# Minibinder mutations against an archaeal Roadblock/LAMTOR2 domain protein

The target was a Roadblock/LAMTOR2 domain-containing protein from Archaea.

Target sequence: MTLVEMVRALRDATKAEAAAVINRDGAVVAADLPPSVSQETFSIMCAAILGAGMTASTELRHAAPHRVVLESEDATVLILEVGRRAMLVLVVPPERHSAELDAIVARFVQAAARELD

Starting binder: SEKEKRERRARKIRRILKQLILILIAVARSAGDDEMIEYLKKAYEKAKTASQEEMVEMFPEIAKALKKAGHDALSRFVRKMYREHVLKVLAE

Structure prediction before any mutation:
């Protein structure tokens, strides 16, 4: 199964509004995003969010985050490390962020990391 | 006046460039490219006092540096920001 197929399956299984695997410099590896989303801009911004989180954690003398969560009224955005060079971005309705979702995402992250190796 | 228009355009371009550079630094941090971070910090300091003409030229210079460092997506992002925002300011 290709990484693109894996991302699409993840979006279907989680009922996510958007799903993407991107390199840490913002380059898109595989994406299933709504047509209204500028893929390049969105991916670069997600990489910037992770980098800012890493910097903020370092200022507190803490380890870099394994994930960043953005919570708004109508969406939860998950940004999670995938291996050393990539991240998963998943956008879901807030009520879908559950232990079951986290388990699905964890399995995806492990599988995607092996595919990118 | 022409002086006021020129000053307004320069302020807008400086804001765009400084904000762009901060975004680029955050992405370089995510990518772990320390050399690029140092380059971008110097560019940020230059942007504080650069003339309008100097700031306009910094966009392709930064894009070229990013591409040379292997950050093609980030390079394209800089060129997109220039086309979508800076050219519009220059046309005012």
């Amino acid at each position: 199964m290709t990484l693109v197929e894996m991302v699409r399956a993840l979006r279907d299984a989680t009922k996510a509004e958007a799903a993407a695997v991107i390199n840490r410099d913002g380059a898109v590896v595989a994406a299933d995003l709504p047509p209204s989303v500028s893929q390049e801009t969105f991916s670069i911004m997600c990489a910037a969010i992770l980098g800012a989180g890493m910097t903020a954690s370092t200022e507190l003398r803490h380890a870099a985050p394994h994930r960043v969560v953005l919570e708004s009224e109508d969406a939860t955005v998950l940004i999670l490390e995938v291996g050393r060079r990539a991240m998963l971005v998943l956008v879901v309705p807030p009520e879908r962020h559950s232990a079951e979702l986290d388990a699905i995402v964890a399995r995806f992250v492990q599988a995607a990391a092996r595919e990118l190796d | 006046s022409e002086k006021e228009k020129r000053e307004r355009r320069a302020r807008k371009i400086r804001r765009i460039l400084k904000q762009l550079i901060l975004i680029l630094i955050a992405v370089a941090r995510s990518a772990g490219d320390d050399e690029m971070i140092e380059y971008l910090k110097k560019a940020y300091e230059k942007a504080k006092t650069a003339s309008q003409e100097e700031m306009v030229e910094m966009f392709p210079e930064i894009a070229k540096a990013l591409k040379k460092a292997g950050h093609d997506a980030l390079s394209r992002f800089v060129r997109k920001m220039y086309r979508e925002h800076v050219l519009k300011v220059l046309a005012e």

All structures and binding effects here were predicted by computation, not measured.

## Trial 1: L74A, R76F, F77M

L74A, R76F and F77M vs. the reference (the best design so far, initially the starting binder): much weaker predicted binding. In binder helix 4, Leu74 and Phe77 had covered target Ile44, Phe77 also touched Met45, and Arg76 formed a salt bridge with target Glu40. The variant could not be placed reliably, perhaps because it gave up both hydrophobic bulk and a charge pair.

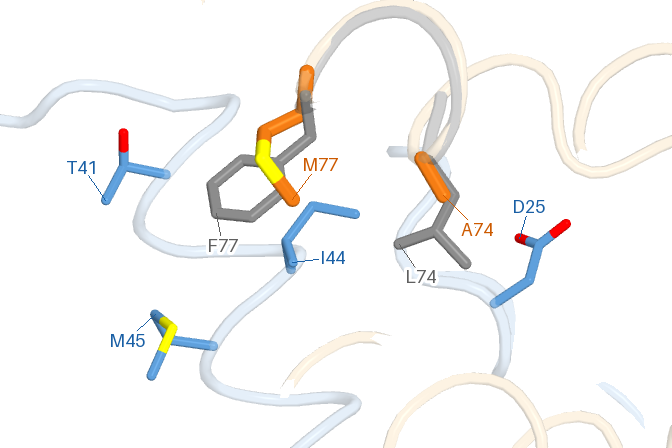
F77M and L74A near target Thr41, Ile44 and Met45, with old side chains gray, new ones orange and target residues blue. Dashes in these pictures mark polar contacts in a single prediction; the text goes by what most predictions agree on, which may be fewer bonds.

## Trial 2: R29H, A73F, F77L

Next came R29H, A73F and F77L. Predicted call: greatly reduced binding. Arg29, in binder helix 1, had lain against target Gly51 and Met54 and hydrogen-bonded to Thr58, while Ala73 met target Ala27. A ring at 73 may have crowded that loop, but no dependable pose emerged to show it.

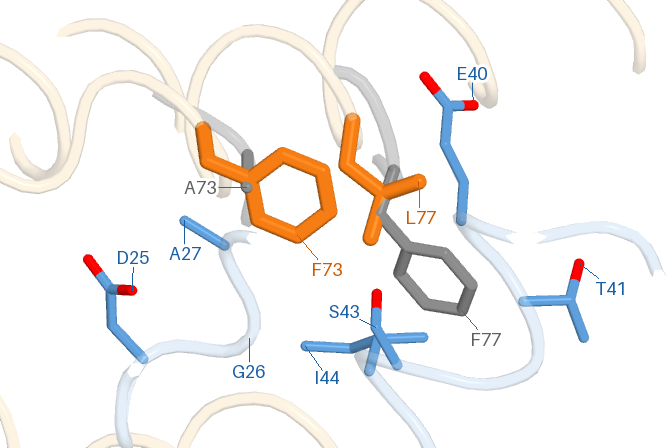
A73F and F77L near target Ala27 and Ile44.

## Trial 3: V27A, R29Y, K80V

The binder was changed by V27A, R29Y and K80V. What followed was a large predicted impairment, with an uncertain pose. Val27 had nestled against target Asp25, Ala47 and Ala48, and Lys80 had hydrogen-bonded to target Ser38 and Thr41. Alanine fills less space and a valine side chain cannot hydrogen-bond, so either could have contributed, as could Tyr29.

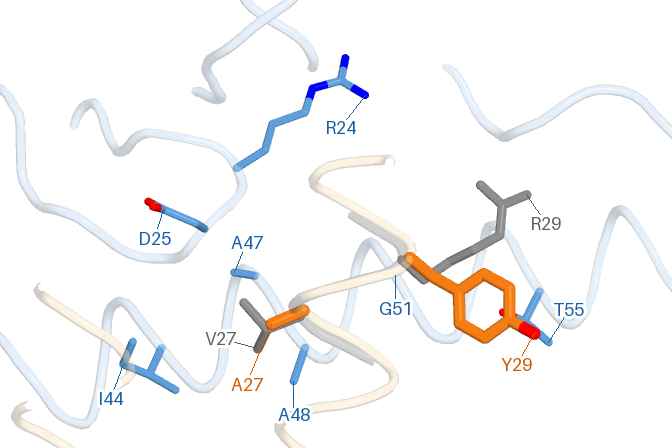
V27A and R29Y, overlaid on the earlier design's pose, near target Asp25, Ala47, Ala48 and Gly51.

## Trial 4: H71N

With H71N, predicted binding came out far weaker than for the reference. His71, in a binder loop, had both touched and hydrogen-bonded to target Asp25. Asparagine can also donate hydrogen bonds, yet the variant found no convincing placement, suggesting that the ring's reach or shape mattered.

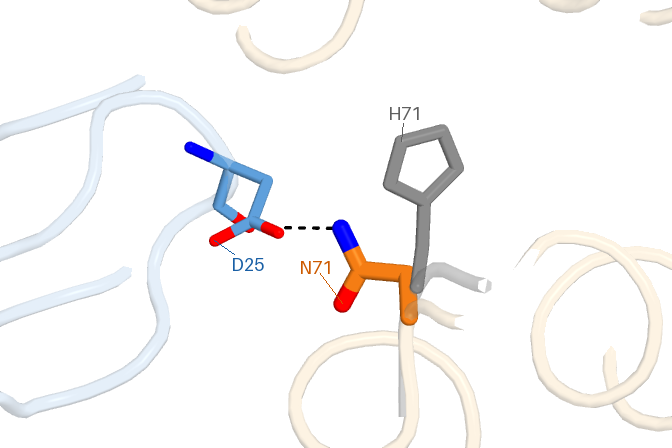
H71N beside target Asp25.

## Trial 5: R29N

R29N vs. the reference: weaker predicted binding, and no trustworthy pose. Asparagine was probably too short to reproduce arginine's contacts along the target helix at Gly51, Met54 and Thr58.

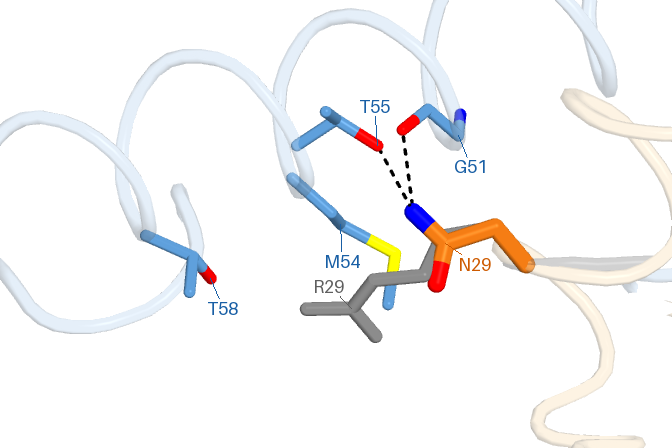
R29N near target Gly51, Met54 and Thr58.

## Trial 6: R6K, R29K, S30R

This trial took R6K, R29K and S30R. Predicted call: sharply reduced binding. Binder Arg6 had no lasting target contact, whereas Ser30 had hydrogen-bonded to the backbone of target Arg24. A bulky positive residue there might have been repelled, but the binding mode was unresolved and Arg29 had changed too.

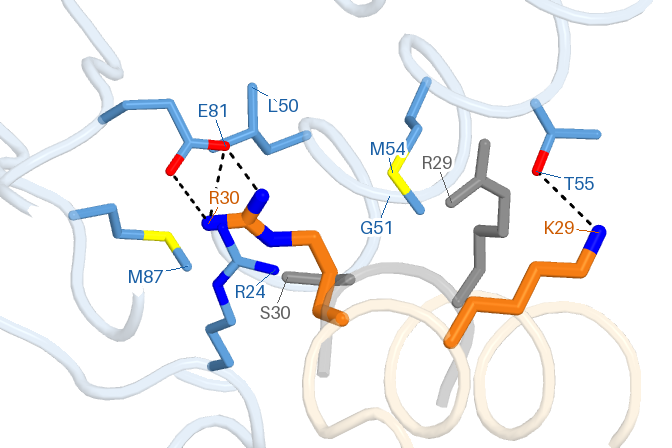
S30R and R29K near target Arg24, Met54 and Glu81.

## Trial 7: A26D

The binder was changed by A26D, in helix 1. The predicted result was enhanced binding. Alanine had touched only target Ala48, while aspartate also reached Ala52, and binder Arg29 gained a hydrogen bond to target Thr55. Aspartate is an unusual partner for two alanines, so the benefit may have come from added reach or from repositioning Arg29. This became the reference.

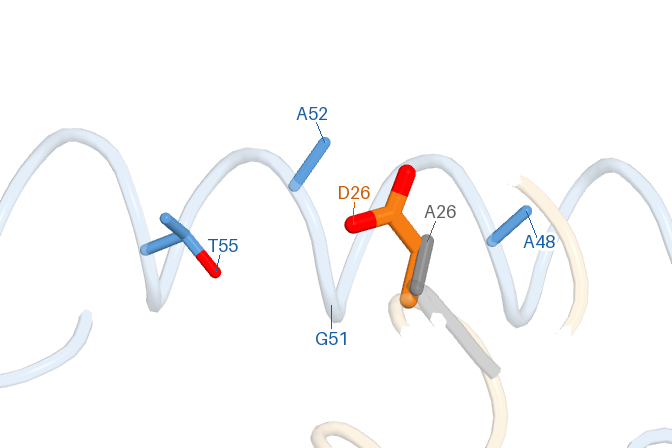
A26D near target Ala48, Ala52 and Thr55.

## Trial 8: I23M, D26E, R29E

With I23M, D26E and R29E, modelled binding came out weaker than for the reference. Binder Met23 added target Ile44 and Ala48 to the existing Met45 contact, and Glu26 hydrogen-bonded to target Thr55 and the Ala52 backbone. Glu29, however, only grazed the target and lacked arginine's bond to Thr55. That loss, or repulsion between the neighboring glutamates, may have outweighed the gains.

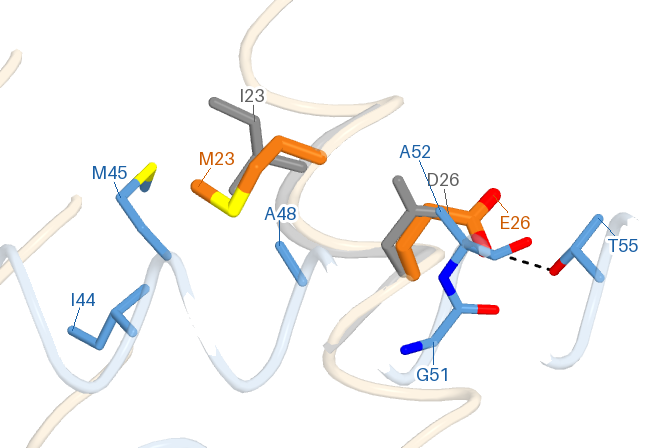
D26E and I23M near target Ile44, Met45, Ala52 and Thr55.

## Trial 9: R29Q, L74I, F77Y

R29Q, L74I and F77Y vs. the reference: stronger predicted binding. Binder Tyr77 covered target Ile44 and Met45, where phenylalanine in the reference had met only Ile44, and Ile74 kept leucine's contact with Ile44. Gln29 rested on target Gly51, giving up Met54 and Thr55, and Lys80 lost its bond to target Ser38. Better hydrophobic coverage may have compensated, though no mutation was isolated. All three were carried forward.

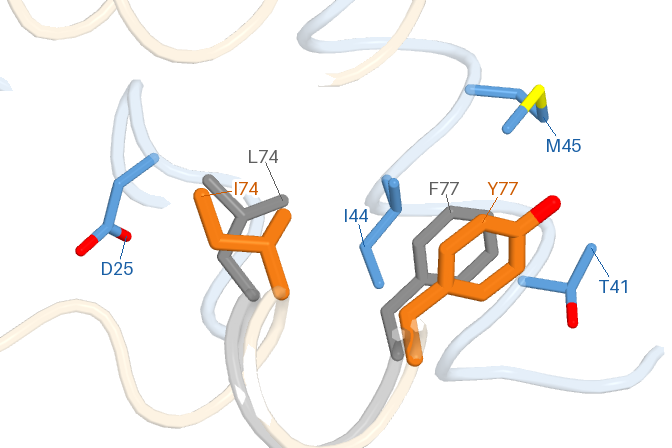
F77Y and L74I near target Ile44 and Met45.

## Trial 10: R76Q

Next was R76Q. Predicted call: reduced binding. Arginine's salt bridge with target Glu40 gave way to a neutral glutamine with no persistent contact, suggesting that the charge pair was useful.

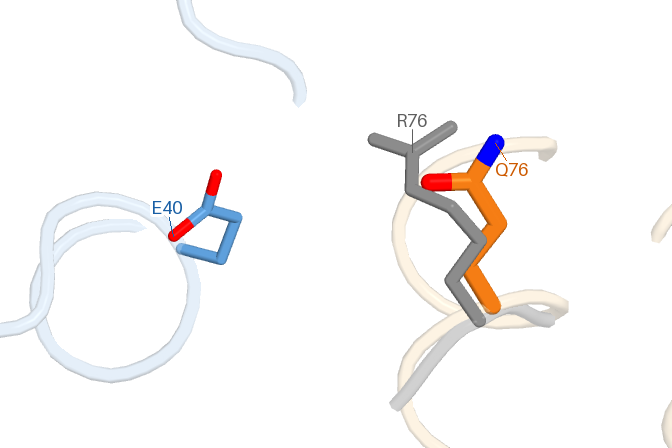
R76Q beside target Glu40.

## Trial 11: V27F, H71Y, Y77F

The binder was changed by V27F, H71Y and Y77F. Severe impairment was predicted, without a reliable pose. Phenylalanine may have been too large for valine's place against target Ala47 and Ala48, but the variant also replaced His71, the partner of target Asp25, and removed the hydroxyl at 77.

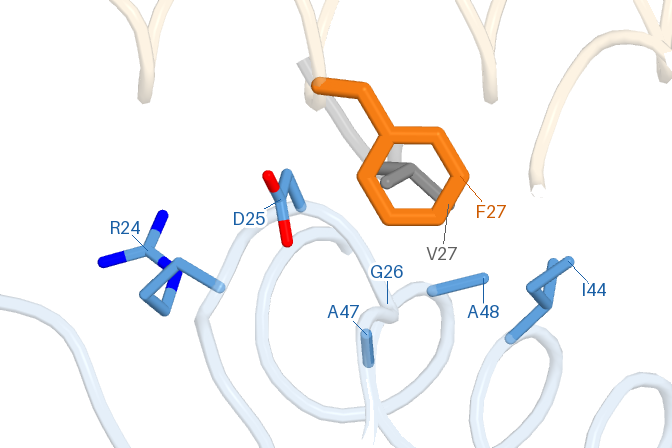
V27F near target Asp25, Ala47 and Ala48.

## Trial 12: K12E, I23V, L66A

With K12E, I23V and L66A, computed binding came out stronger than for the reference. Binder Val23 kept the contact with target Met45, while positions 12 (helix 1) and 66 (helix 3) made no regular target contact before or after. Helix 4 seemed to resettle: Ala73 gained target Gly26, Tyr77 gained Thr41 and Lys80 gained Glu40, while Ile74 eased off Ile44. The contacts did not reveal which mutation helped. This became the new reference.

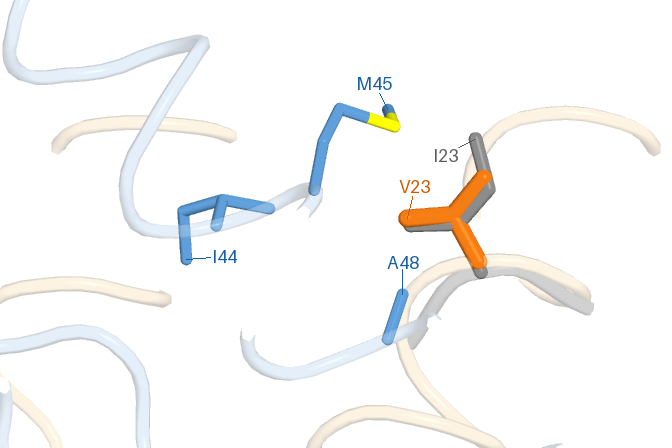
I23V near target Ile44, Met45 and Ala48.

## Trial 13: Y77M

Y77M vs. the reference: far weaker predicted binding. Methionine still touched target Thr41 and Ile44, but binder Val23 lost target Met45, and Lys80 traded target Glu40 for hydrogen bonds to Ser38 and Thr41. A rigid ring may have seated the binder better than a flexible chain could.

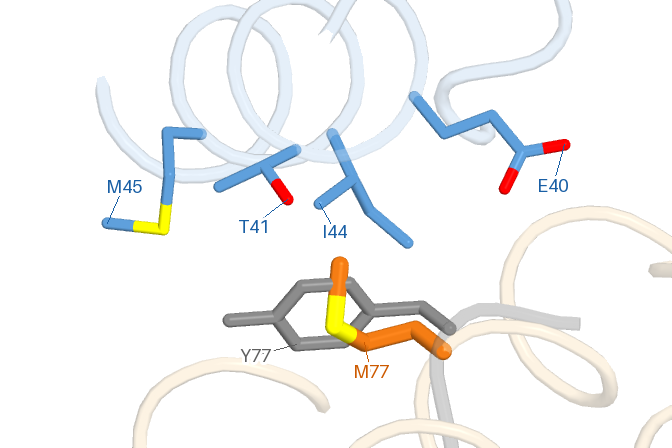
Y77M near target Thr41 and Ile44.

## Trial 14: Q29E, A31K, Y77R

This trial took Q29E, A31K and Y77R. Predicted call: greatly reduced binding, with the placement left uncertain. These binder positions had touched target Gly51, Asp25 and the Thr41/Ile44 patch, respectively. Burying charges near Gly51 and Ile44 was plausibly costly, and any attraction between Lys31 and target Asp25 did not rescue the design.

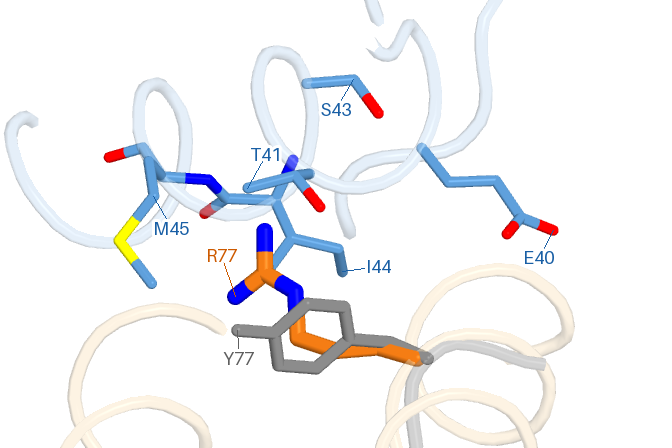
Y77R, overlaid on the earlier design's pose, near target Thr41 and Ile44.

## Trial 15: D26A, Q29R, I74L

The binder was changed by D26A, Q29R and I74L, restoring three starting residues. What followed was a large predicted impairment. Arg29 regained target Met54 and its bond to Thr58, but Ala26 lost target Ala52, and Leu74, like isoleucine, only brushed target Asp25 and Ile44. Binder Ala73 and Lys80 also lost target Gly26 and Glu40, respectively, hinting at a poorer overall fit.

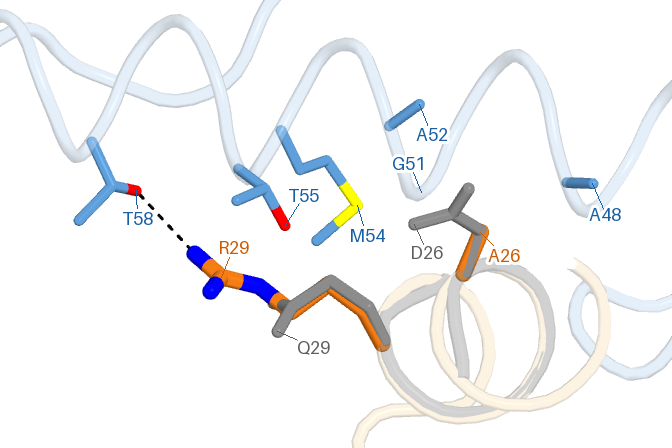
D26A and Q29R near target Ala48, Ala52, Met54 and Thr58.

## Trial 16: Q29R, S30W, I74M

With Q29R, S30W and I74M, predicted binding came out much weaker than for the reference. Binder Trp30 spread across target Arg24, Ala47, Leu50, Met54 and Glu81, bonding to Arg24 through its own backbone where serine had bonded to the target's. Arg29 hydrogen-bonded to target Thr55, and Met74 stayed marginal. The added contacts did not explain the decline.

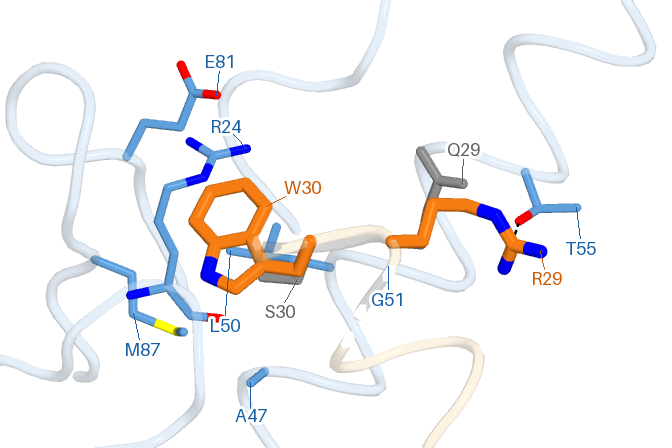
S30W and Q29R near target Arg24, Leu50, Thr55 and Glu81.

## Trial 17: D26A

D26A vs. the reference: far weaker predicted binding. Alanine kept target Ala48 but lost Ala52. Since the reference carried Gln29, aspartate's value apparently did not depend on Arg29, and this reversal alone could have accounted for much of the drop in trial 15.

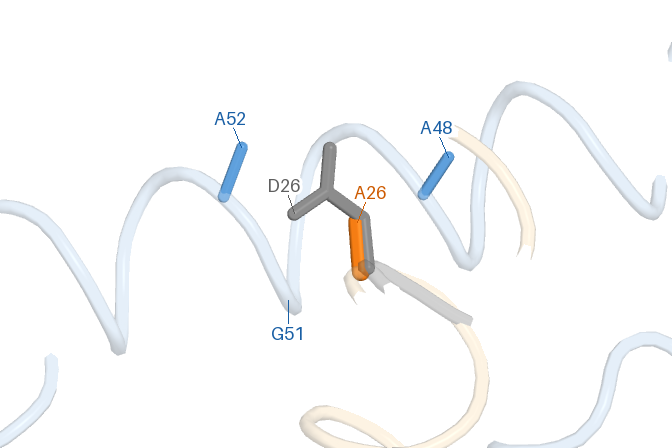
D26A near target Ala48, Gly51 and Ala52.

## The best design and what the predictions favor

The best design came from trial 12 and carried K12E, I23V, A26D, R29Q, L66A, L74I and F77Y. It had a confidently modelled interface and far better predicted binding than the start.

Final binder: SEKEKRERRAREIRRILKQLILVLIDVAQSAGDDEMIEYLKKAYEKAKTASQEEMVEMFPEIAKAAKKAGHDAISRYVRKMYREHVLKVLAE

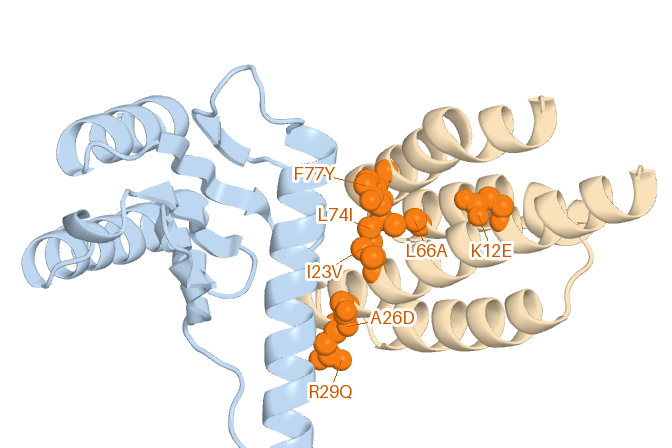
The final complex, with the target pale blue, the binder pale orange and side chains that differ from the start as orange spheres.

Single mutations gave the clearest guidance. The predictions favored binder Asp26 against target Ala48 and Ala52, His71 bonded to target Asp25, positively charged Arg76 paired with target Glu40, and aromatic Tyr77 over target Thr41 and Ile44.

Less certainly, since these positions changed only in combinations, they favored compact binder side chains elsewhere: Val23 on target Met45, Val27 on Ala47 and Ala48, Ser30 at the Arg24 backbone, Ala31 on Asp25, and Ala73 on Gly26 and Ala27. Neutral Gln29 beside target Gly51 and Lys80 beside target Glu40 completed the interface.

The predictions argued against shortening binder Asp26, replacing His71 with asparagine, neutralizing Arg76 or removing the ring at 77. Asparagine at 29 also fared poorly, as did every variant with glutamate there or added bulk at 27, 30, 31 or 73, even when its contacts multiplied.